# Designing a minibinder against a Vps16 N-terminal domain-containing protein

The target is a Vps16 N-terminal domain-containing protein from the hookworm *Ancylostoma ceylanicum*, and the sequence used may represent just one domain. Its binding site consists mainly of β-strands, with nonpolar side chains bordered by polar and charged loops.

Target sequence: MPDQFSSIANNFSKQKWYDTNLEFADACTSLAWPVTRFVYAGDKAGRIHCIDCDGSDEFRPCPVPVATTLVSSSRISSLTLNRPADLFASTSIDDGFVSIGTTDPENGAFGDSTAQLTCSKRPLCALFMDDERTKQSLVLVGSSSGIHIVDAQSGAIFRYLTGKGMISAVLA

Starting minibinder, 68 residues: QLPELDVNFEIEGNRARFEVESENFSYSMSMEFDDDDDDDDDDDEGRDEGLILFAKLALQAIAFALQQ

This is the structural model for those sequences.
């Protein structure tokens, strides 16, 4: 066993751990872990944080956010990323916002532009899916009043399915 | 371009119901919330967590049906 490992560990004092308390300023309300390296957390104040779990310092006590973006003024009720982890979708029940934005899977950065939808009813969650026939990325949004089907790239609403009375035009 | 689906997704009172049906897939579920916490102002947050889970499961079923 190399004494270098023991010496390195002793240089990370309790003072360093105490001084680097990594609690979020607001409580986390949602999580997504799309890739091994990056965890994404939504908080009570409407922010989304990217946390780098693969830090360069193996003795760090807690991870720190490498990026943060504000997408609403209320809690993030649902947070998910698409399979490539280059888009996120989030919902905020209390202010009615659904946000679709870009992420960089190589470094966890958030893009500059975010498509935003306002639901008249409480948006509970969102889910990515790919339409294999058109190669189109879609976001499904579940709300108290129904389900939206949204284009993930533009944020345009293709379809609104209500909980009552919404019937597919092709129902046999 | 989307496949034909018959979807019912309702959240009313203390109940949530979901049904999806297509040519090759059928799924349904329901949830009922507890009324015992009438004097507790925090039961809206617990109800929201239950509704979020219900909606997530409903969206997963729709996504599966659309890919059939």
């Amino acid at each position: 066993m190399p004494d270098q490992f023991s010496s390195i560990a002793n240089n990370f004092s309790k003072q360093k751990w105490y001084d680097t308390n990594l609690e979020f300023a607001d409580a986390c309300t949602s999580l997504a872990w799309p890739v091994t390296r990056f965890v994404y957390a939504g908080d009570k104040a409407g922010r989304i944080h990217c946390i780098d779990c693969d830090g360069s310092d193996e003795f760090r006590p807690c991870p720190v956010p490498v990026a943060t973006t504000l997408v609403s003024s209320s809690r993030i009720s649902s947070l998910t990323l698409n399979r490539p982890a280059d888009l996120f979708a989030s919902t905020s029940i209390d202010d009615g916002f659904v946000s679709i934005g870009t992420t960089d899977p190589e470094n966890g950065a958030f893009g500059d532009s975010t498509a935003q939808l306002t639901c008249s009813k409480r948006p509970l969650c969102a889910l990515f899916m790919d339409d294999e026939r058109t190669k189109q990325s879609l976001v499904l949004v579940g709300s108290s009043s129904g389900i939206h089907i949204v284009d993930a790239q533009s944020g345009a609403i293709f379809r609104y399915l209500t909980g009552k009375g919404m019937i597919s035009a092709v129902l046999a | 371009q989307l496949p034909e689906l018959d979807v019912n997704f309702e959240i009313e009172g203390n109940r949530a119901r979901f049904e999806v049906e297509s040519e090759n897939f059928s799924y349904s579920m329901s949830m009922e919330f507890d009324d015992d916490d009438d004097d507790d102002d925090d039961d809206d947050e617990g109800r929201d967590e239950g509704l979020i889970l219900f909606a997530k499961l409903a969206l997963q079923a729709i996504a599966f049906a659309l890919q059939q």

All structures and binding outcomes here are computed, and none has been tested experimentally.

In the starting model, the binder's first strand runs alongside the target near Gly163, while its helix lies across target Leu124, Leu127, Met129 and Leu140. Each round mutates the running best, initially this starting design.

## Round 1: N8G, F9L, D48A and L66H

The complex bearing these four mutations is predicted to be far looser than that of the running best. Binder Phe9 rests against target Gly146 and Ile147 and forms a backbone hydrogen bond with Gly163, whereas leucine keeps only the Ile147 contact. D48A removes salt bridges to target Arg75 and Arg122. Binder Gly8 remains peripheral, and His66 still meets target Met129. Both losses are plausible causes, but neither is isolated.

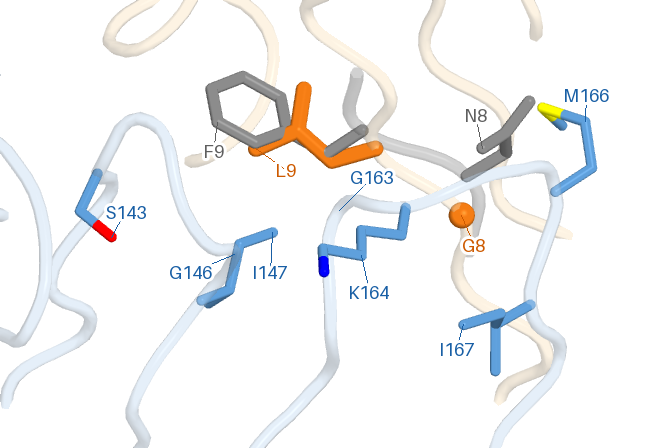
F9L and N8G near target Ile147, Gly163 and Lys164, with old side chains gray, new ones orange and target residues blue. Here and below, any dashes link polar atoms that lie close in one sampled model; a bond that most other predictions lack is treated as absent in the text.

## Round 2: N8D

Relative to the running best, N8D leaves the predicted association essentially unchanged. Binder Asn8 only grazes target Gly163 and Lys164. Aspartate lies against the lysine, but no salt bridge appears despite their opposite charges.

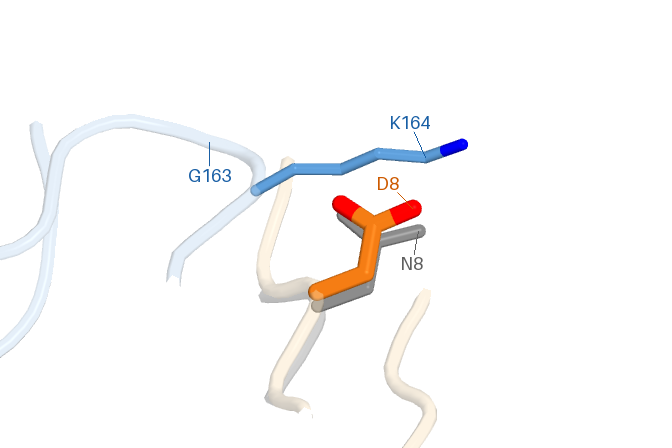
N8D beside target Gly163 and Lys164.

## Round 3: F9A

The predicted effect of F9A on binding is negative. Without the ring, contact with target Gly146 and Ile147 disappears, and the backbone hydrogen bond moves from Gly163 to Met166. Binder Ile62 also leaves target Leu140, suggesting that the ring helps position both strand and helix.

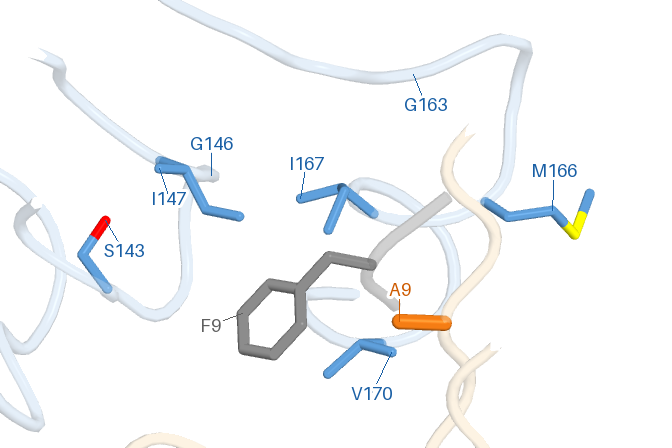
F9A with target Gly146, Ile147, Gly163 and Met166.

## Round 4: L2F, V7E, Q60Y and I62R

This variant's complex is expected to be much looser, and the model cannot place the binder reliably. I62R puts a charge where the running best touches target Leu140 and Ile147, and V7E adds another near Leu161. Burying charges is costly, although the larger rings at binder positions 2 and 60 could also contribute.

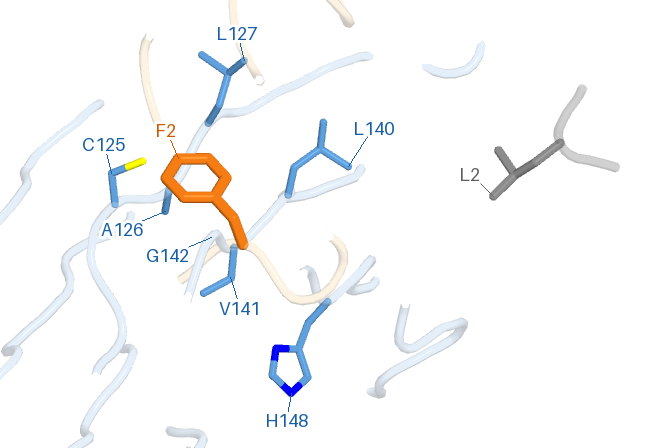
L2F, overlaid on the earlier design's pose, with target Leu127, Leu140 and His148.

## Round 5: L2Y, E4Y, I11V and L59N

These mutations greatly weaken the predicted association and leave the binding geometry uncertain. In the running best, binder Leu59 sits amid target Cys125, Ala126, Leu127, Leu140, Val141, Gly142 and Ile147. Polar asparagine seems poorly suited to this largely nonpolar patch, but the three strand and loop mutations may share the blame.

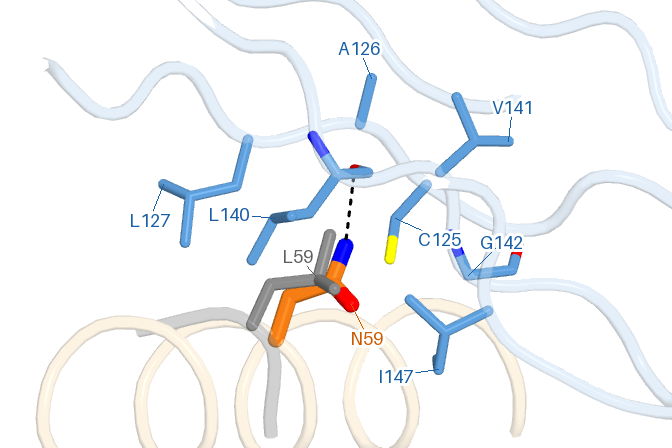
L59N among target Cys125, Leu127, Leu140 and Ile147.

## Round 6: Q1S

The computed effect of Q1S is neutral. Binder Gln1 has a backbone hydrogen bond to target Arg133, while serine merely brushes Asp131 and Thr134. That terminal bond appears dispensable.

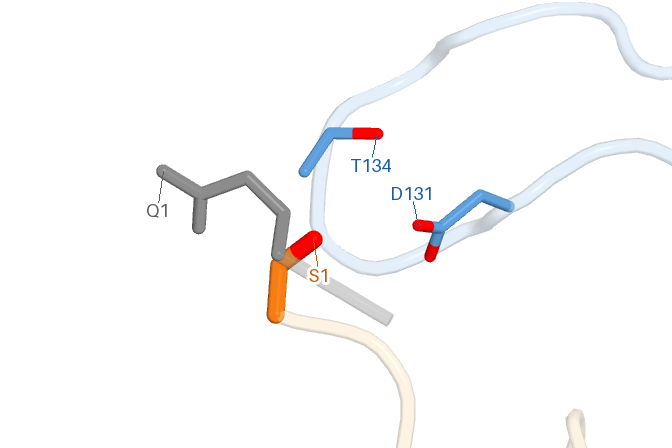
Q1S near target Asp131 and Thr134.

## Round 7: E4V, L5H, F9V and Q60D

The complex bearing this set is likely far looser. Binder Val4 and His5 find no lasting partners, Val9 loses the ring's packing and the Gly163 hydrogen bond, and Asp60 scarcely reaches target Leu127. The helix also loses contacts with target Leu140 and Met129. The damage is widespread and cannot be assigned to one mutation.

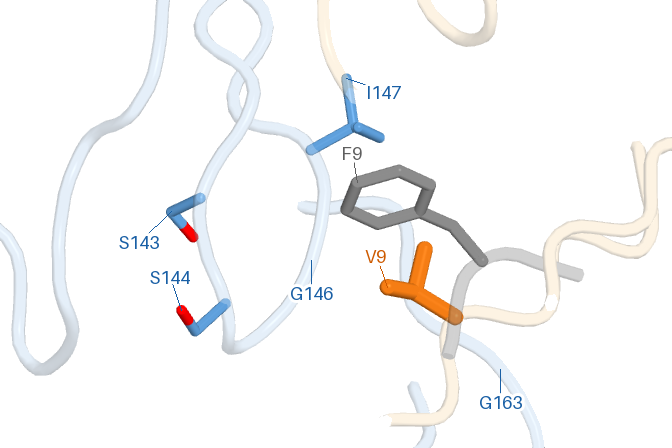
F9V with target Ser143, Ile147 and Gly163.

## Round 8: F9G

Relative to the running best, F9G weakens the predicted association. Glycine gives up the contacts with target Gly146, Ile147 and Gly163 and only skims Met166 and Ile167. As with alanine, binder Ile62 parts from target Leu140, supporting an anchoring role for the ring.

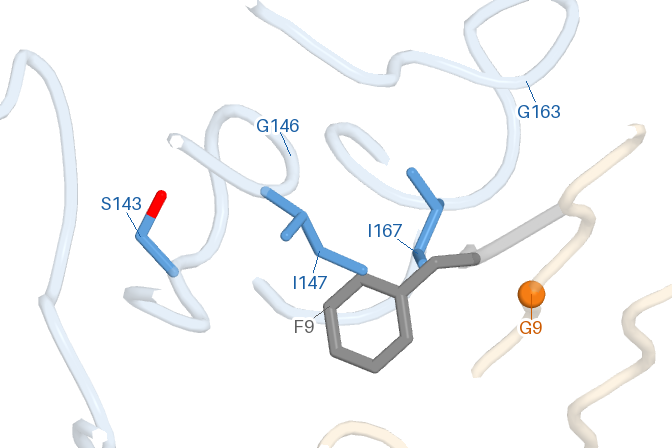
F9G with target Gly146, Ile147, Gly163 and Ile167.

## Round 9: F9Y

The predicted effect of F9Y is positive, and this variant becomes the running best. Tyrosine preserves the packing on target Gly146 and Ile147 and the backbone bond to Gly163. It also contacts Ser143 and hydrogen-bonds to that residue's backbone, so the added hydroxyl probably supplies a polar attachment without sacrificing the ring's fit. Elsewhere, binder Leu2, Ile11 and Leu66 gain contacts with target Val170, Ser144 and Ile167, respectively.

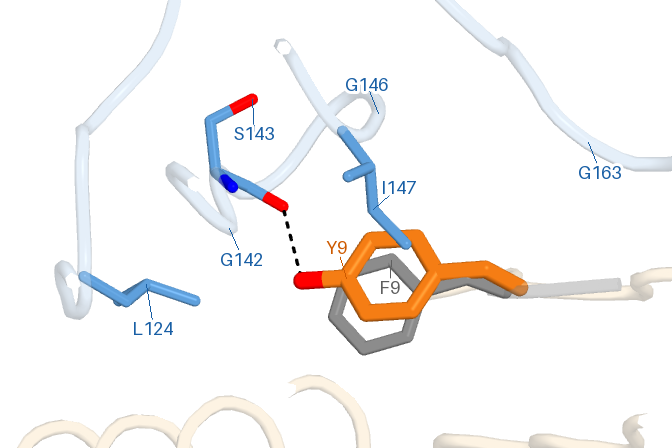
F9Y with target Ser143, Gly146, Ile147 and Gly163.

## Round 10: L5A

The complex bearing L5A is likely no different in stability from the running best. Both leucine and alanine form a backbone hydrogen bond with target Ile167, an interaction that needs no large side chain. Contacts lost at target Val170 and Leu127 carry no evident cost.

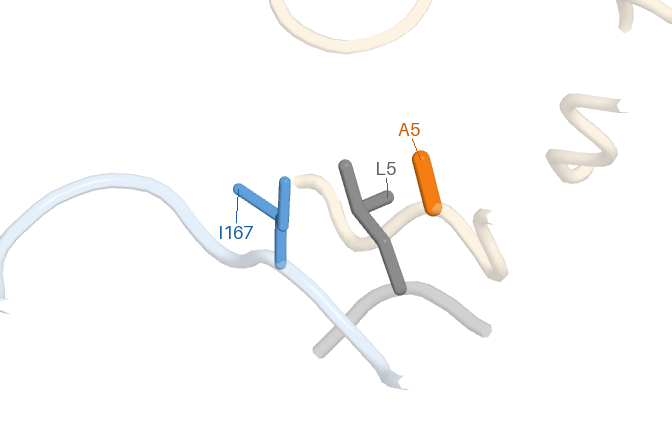
L5A beside target Ile167.

## Round 11: D6Q

D6Q does not appreciably alter the predicted association. Binder Asp6 lightly touches target Gly165 and Met166, and the longer glutamine settles against the methionine. Lost contacts with target Val170 and Leu140 may offset any gain.

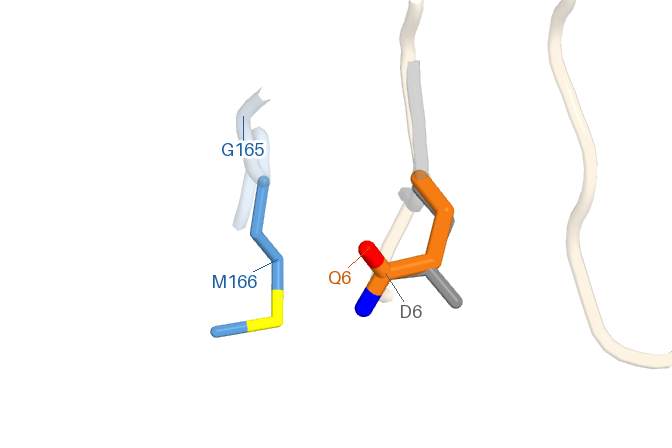
D6Q beside target Gly165 and Met166.

## Round 12: N8Q, I11R, L51V and L66F

The predicted effect of this combination is strongly negative, with no dependable binding arrangement. It alters binder residues touching target Lys164, Ser144, Leu124, and Met129 with Ile167, respectively. Arginine or phenylalanine might crowd these surfaces, and valine might fall short of Leu124, but the cause is unresolved.

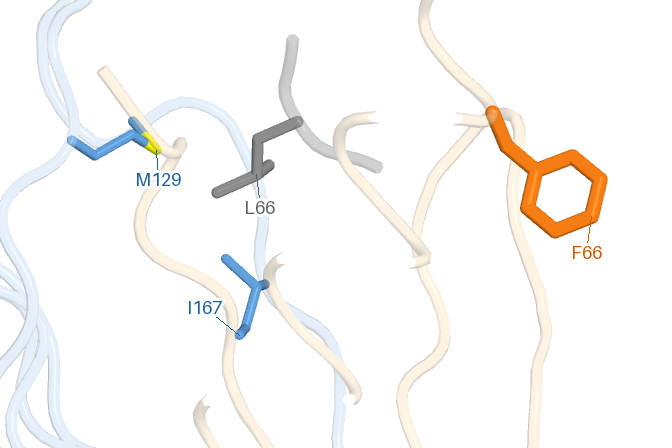
L66F, overlaid on the earlier design's pose, near target Met129 and Ile167.

## Round 13: Q1R

The complex bearing Q1R is likely about as tight as that of the running best. Binder Gln1, now resting on target Thr134, gives way to an arginine that just reaches Arg133 and Ser168. The terminus again appears tolerant.

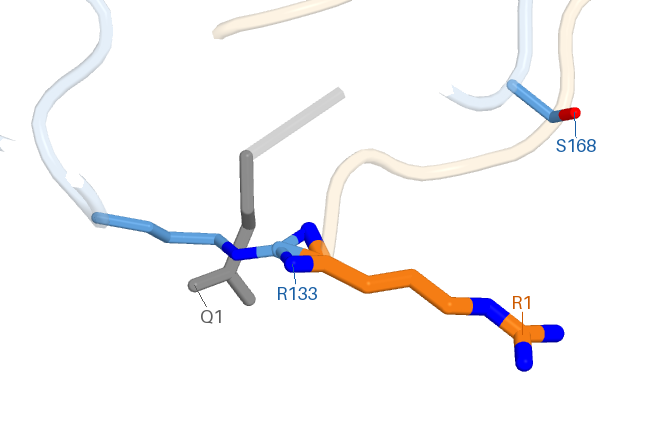
Q1R near target Arg133 and Ser168, with the old binder overlaid on the new pose.

## Round 14: E4Q, L5A, K56R and A63I

Together these mutations strengthen the predicted association, and all four enter the running best. Binder Gln4 keeps glutamate's contact with target Met166 and adds Ser168. Ala5 retains the backbone bond to target Ile167, and Arg56 meets target Cys125 as lysine did. Binder Ile63 reaches both Leu127 and Met129 on the target, where alanine touched only Met129. Fuller nonpolar packing is a reasonable explanation, but only L5A has been tried alone, with a neutral result.

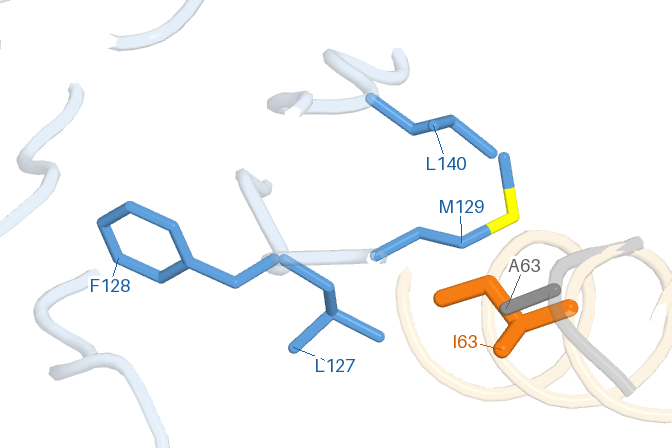
A63I with target Leu127, Met129 and Leu140.

## Round 15: L51Q

The computed effect of L51Q is neutral. Glutamine maintains leucine's contact with target Leu124 and adds a hydrogen bond to Arg122. However, binder Arg47 now approaches that same arginine, and their repulsion may cancel the benefit.

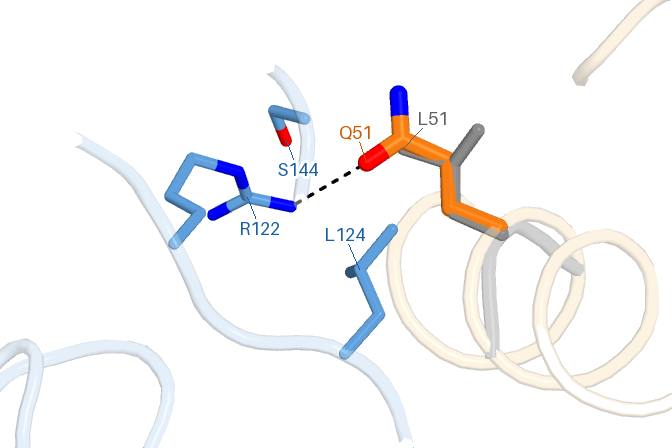
L51Q with target Arg122 and Leu124.

## Round 16: Y9I

The complex bearing Y9I is likely looser. Isoleucine keeps the contact with target Ile147 and the backbone bond to Gly163, but loses Gly142, Gly146 and Ser143, including the hydrogen bond there. Binder Leu59 also loses target Ala126. Hydrophobicity alone seems insufficient at a position where a flat ring covers more surface.

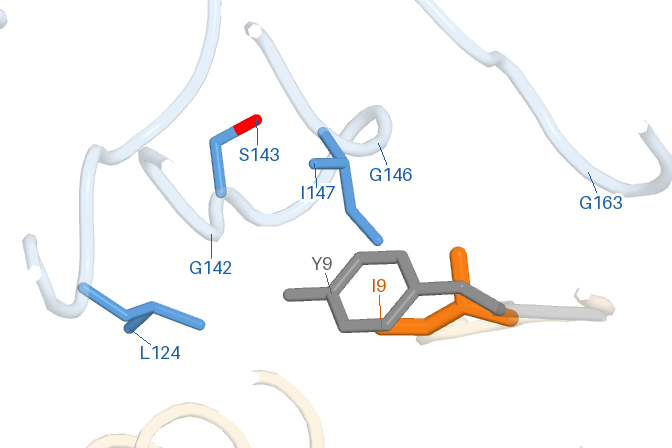
Y9I with target Gly142, Ser143, Gly146 and Ile147.

## Round 17: D6H, I11G, D48W and L59F

These mutations sharply weaken the predicted association, and no trustworthy placement emerges. Tryptophan cannot reproduce binder Asp48's salt bridges to target Arg75 and Arg122, and phenylalanine may overfill the space around binder Leu59. Glycine also removes the side chain touching target Ser144, while D6H alters a marginal contact. Their separate effects are unknown.

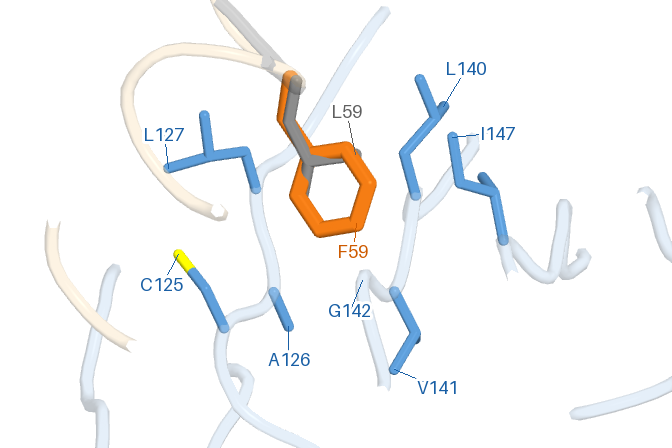
L59F, overlaid on the earlier design's pose, among target Leu127, Leu140 and Ile147.

## Round 18: L51V, I52Y, A55R and Q60N

The predicted effect of this set is strongly negative, and the binder's position is uncertain. In the running best, binder Leu51, Ile52 and Ala55 cluster around target Leu124, while Gln60 meets target Leu127. Tyrosine and arginine could crowd that cluster, although the two shortened side chains may matter too.

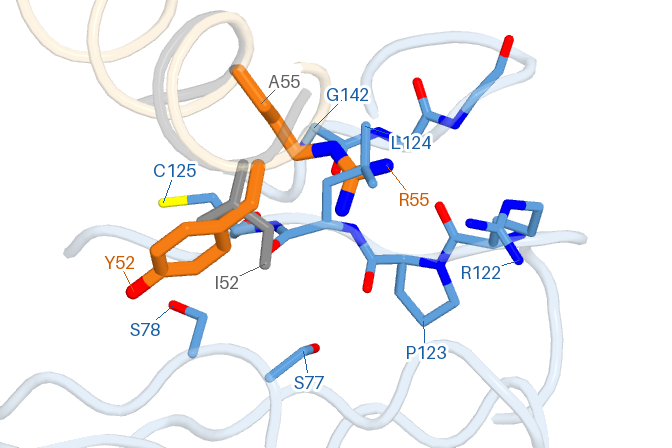
I52Y and A55R, overlaid on the earlier design's pose, near target Ser77, Arg122 and Leu124.

## Round 19: L2P

The complex bearing L2P is likely no tighter or looser than that of the running best. Proline touches target Val170 just as leucine does, so this binder loop appears to accept either.

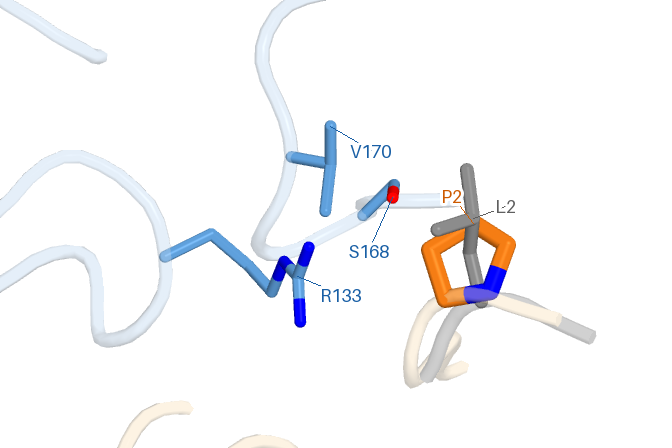
L2P near target Arg133, Ser168 and Val170.

## The final design

The best design overall comes from round 14 and carries E4Q, L5A, F9Y, K56R and A63I. Its interface is modeled with confidence, and it is predicted to bind far better than the starting design.

Final sequence: QLPQADVNYEIEGNRARFEVESENFSYSMSMEFDDDDDDDDDDDEGRDEGLILFARLALQAIIFALQQ

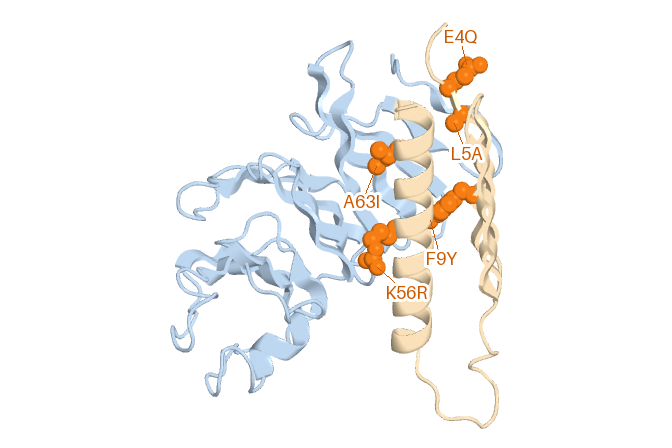
The final complex, with the target pale blue, the binder pale orange and side chains that differ from the start as orange spheres.

## What this target wants from a binder

The predictions favor a strand paired with the target's backbone, with binder positions 5, 7 and 9 bonding to target Ile167, Gly165 and Gly163. The clearest preference is for an aromatic ring at position 9, ideally tyrosine, which covers target Gly146 and Ile147 and hydrogen-bonds to Ser143. Glycine, alanine and isoleucine all fare worse there.

The favored helix presents Ile52 and a small Ala55 to target Leu124, Leu59 to the central nonpolar patch, and Ile62, Ile63 and Leu66 to the surface formed by target Leu127, Met129, Leu140 and Ile167. Binder Asp48 complements target Arg75 and Arg122. These preferences are less certain because they rest on modeled contacts and combined mutations.

Binder positions 1, 2, 5, 6, 8 and 51 tolerate the single substitutions tried, without predicted gain. The models argue against removing the ring at position 9 and, more tentatively, against losing the acid at 48 or putting charged, polar or oversized side chains into the helix's nonpolar core contacts.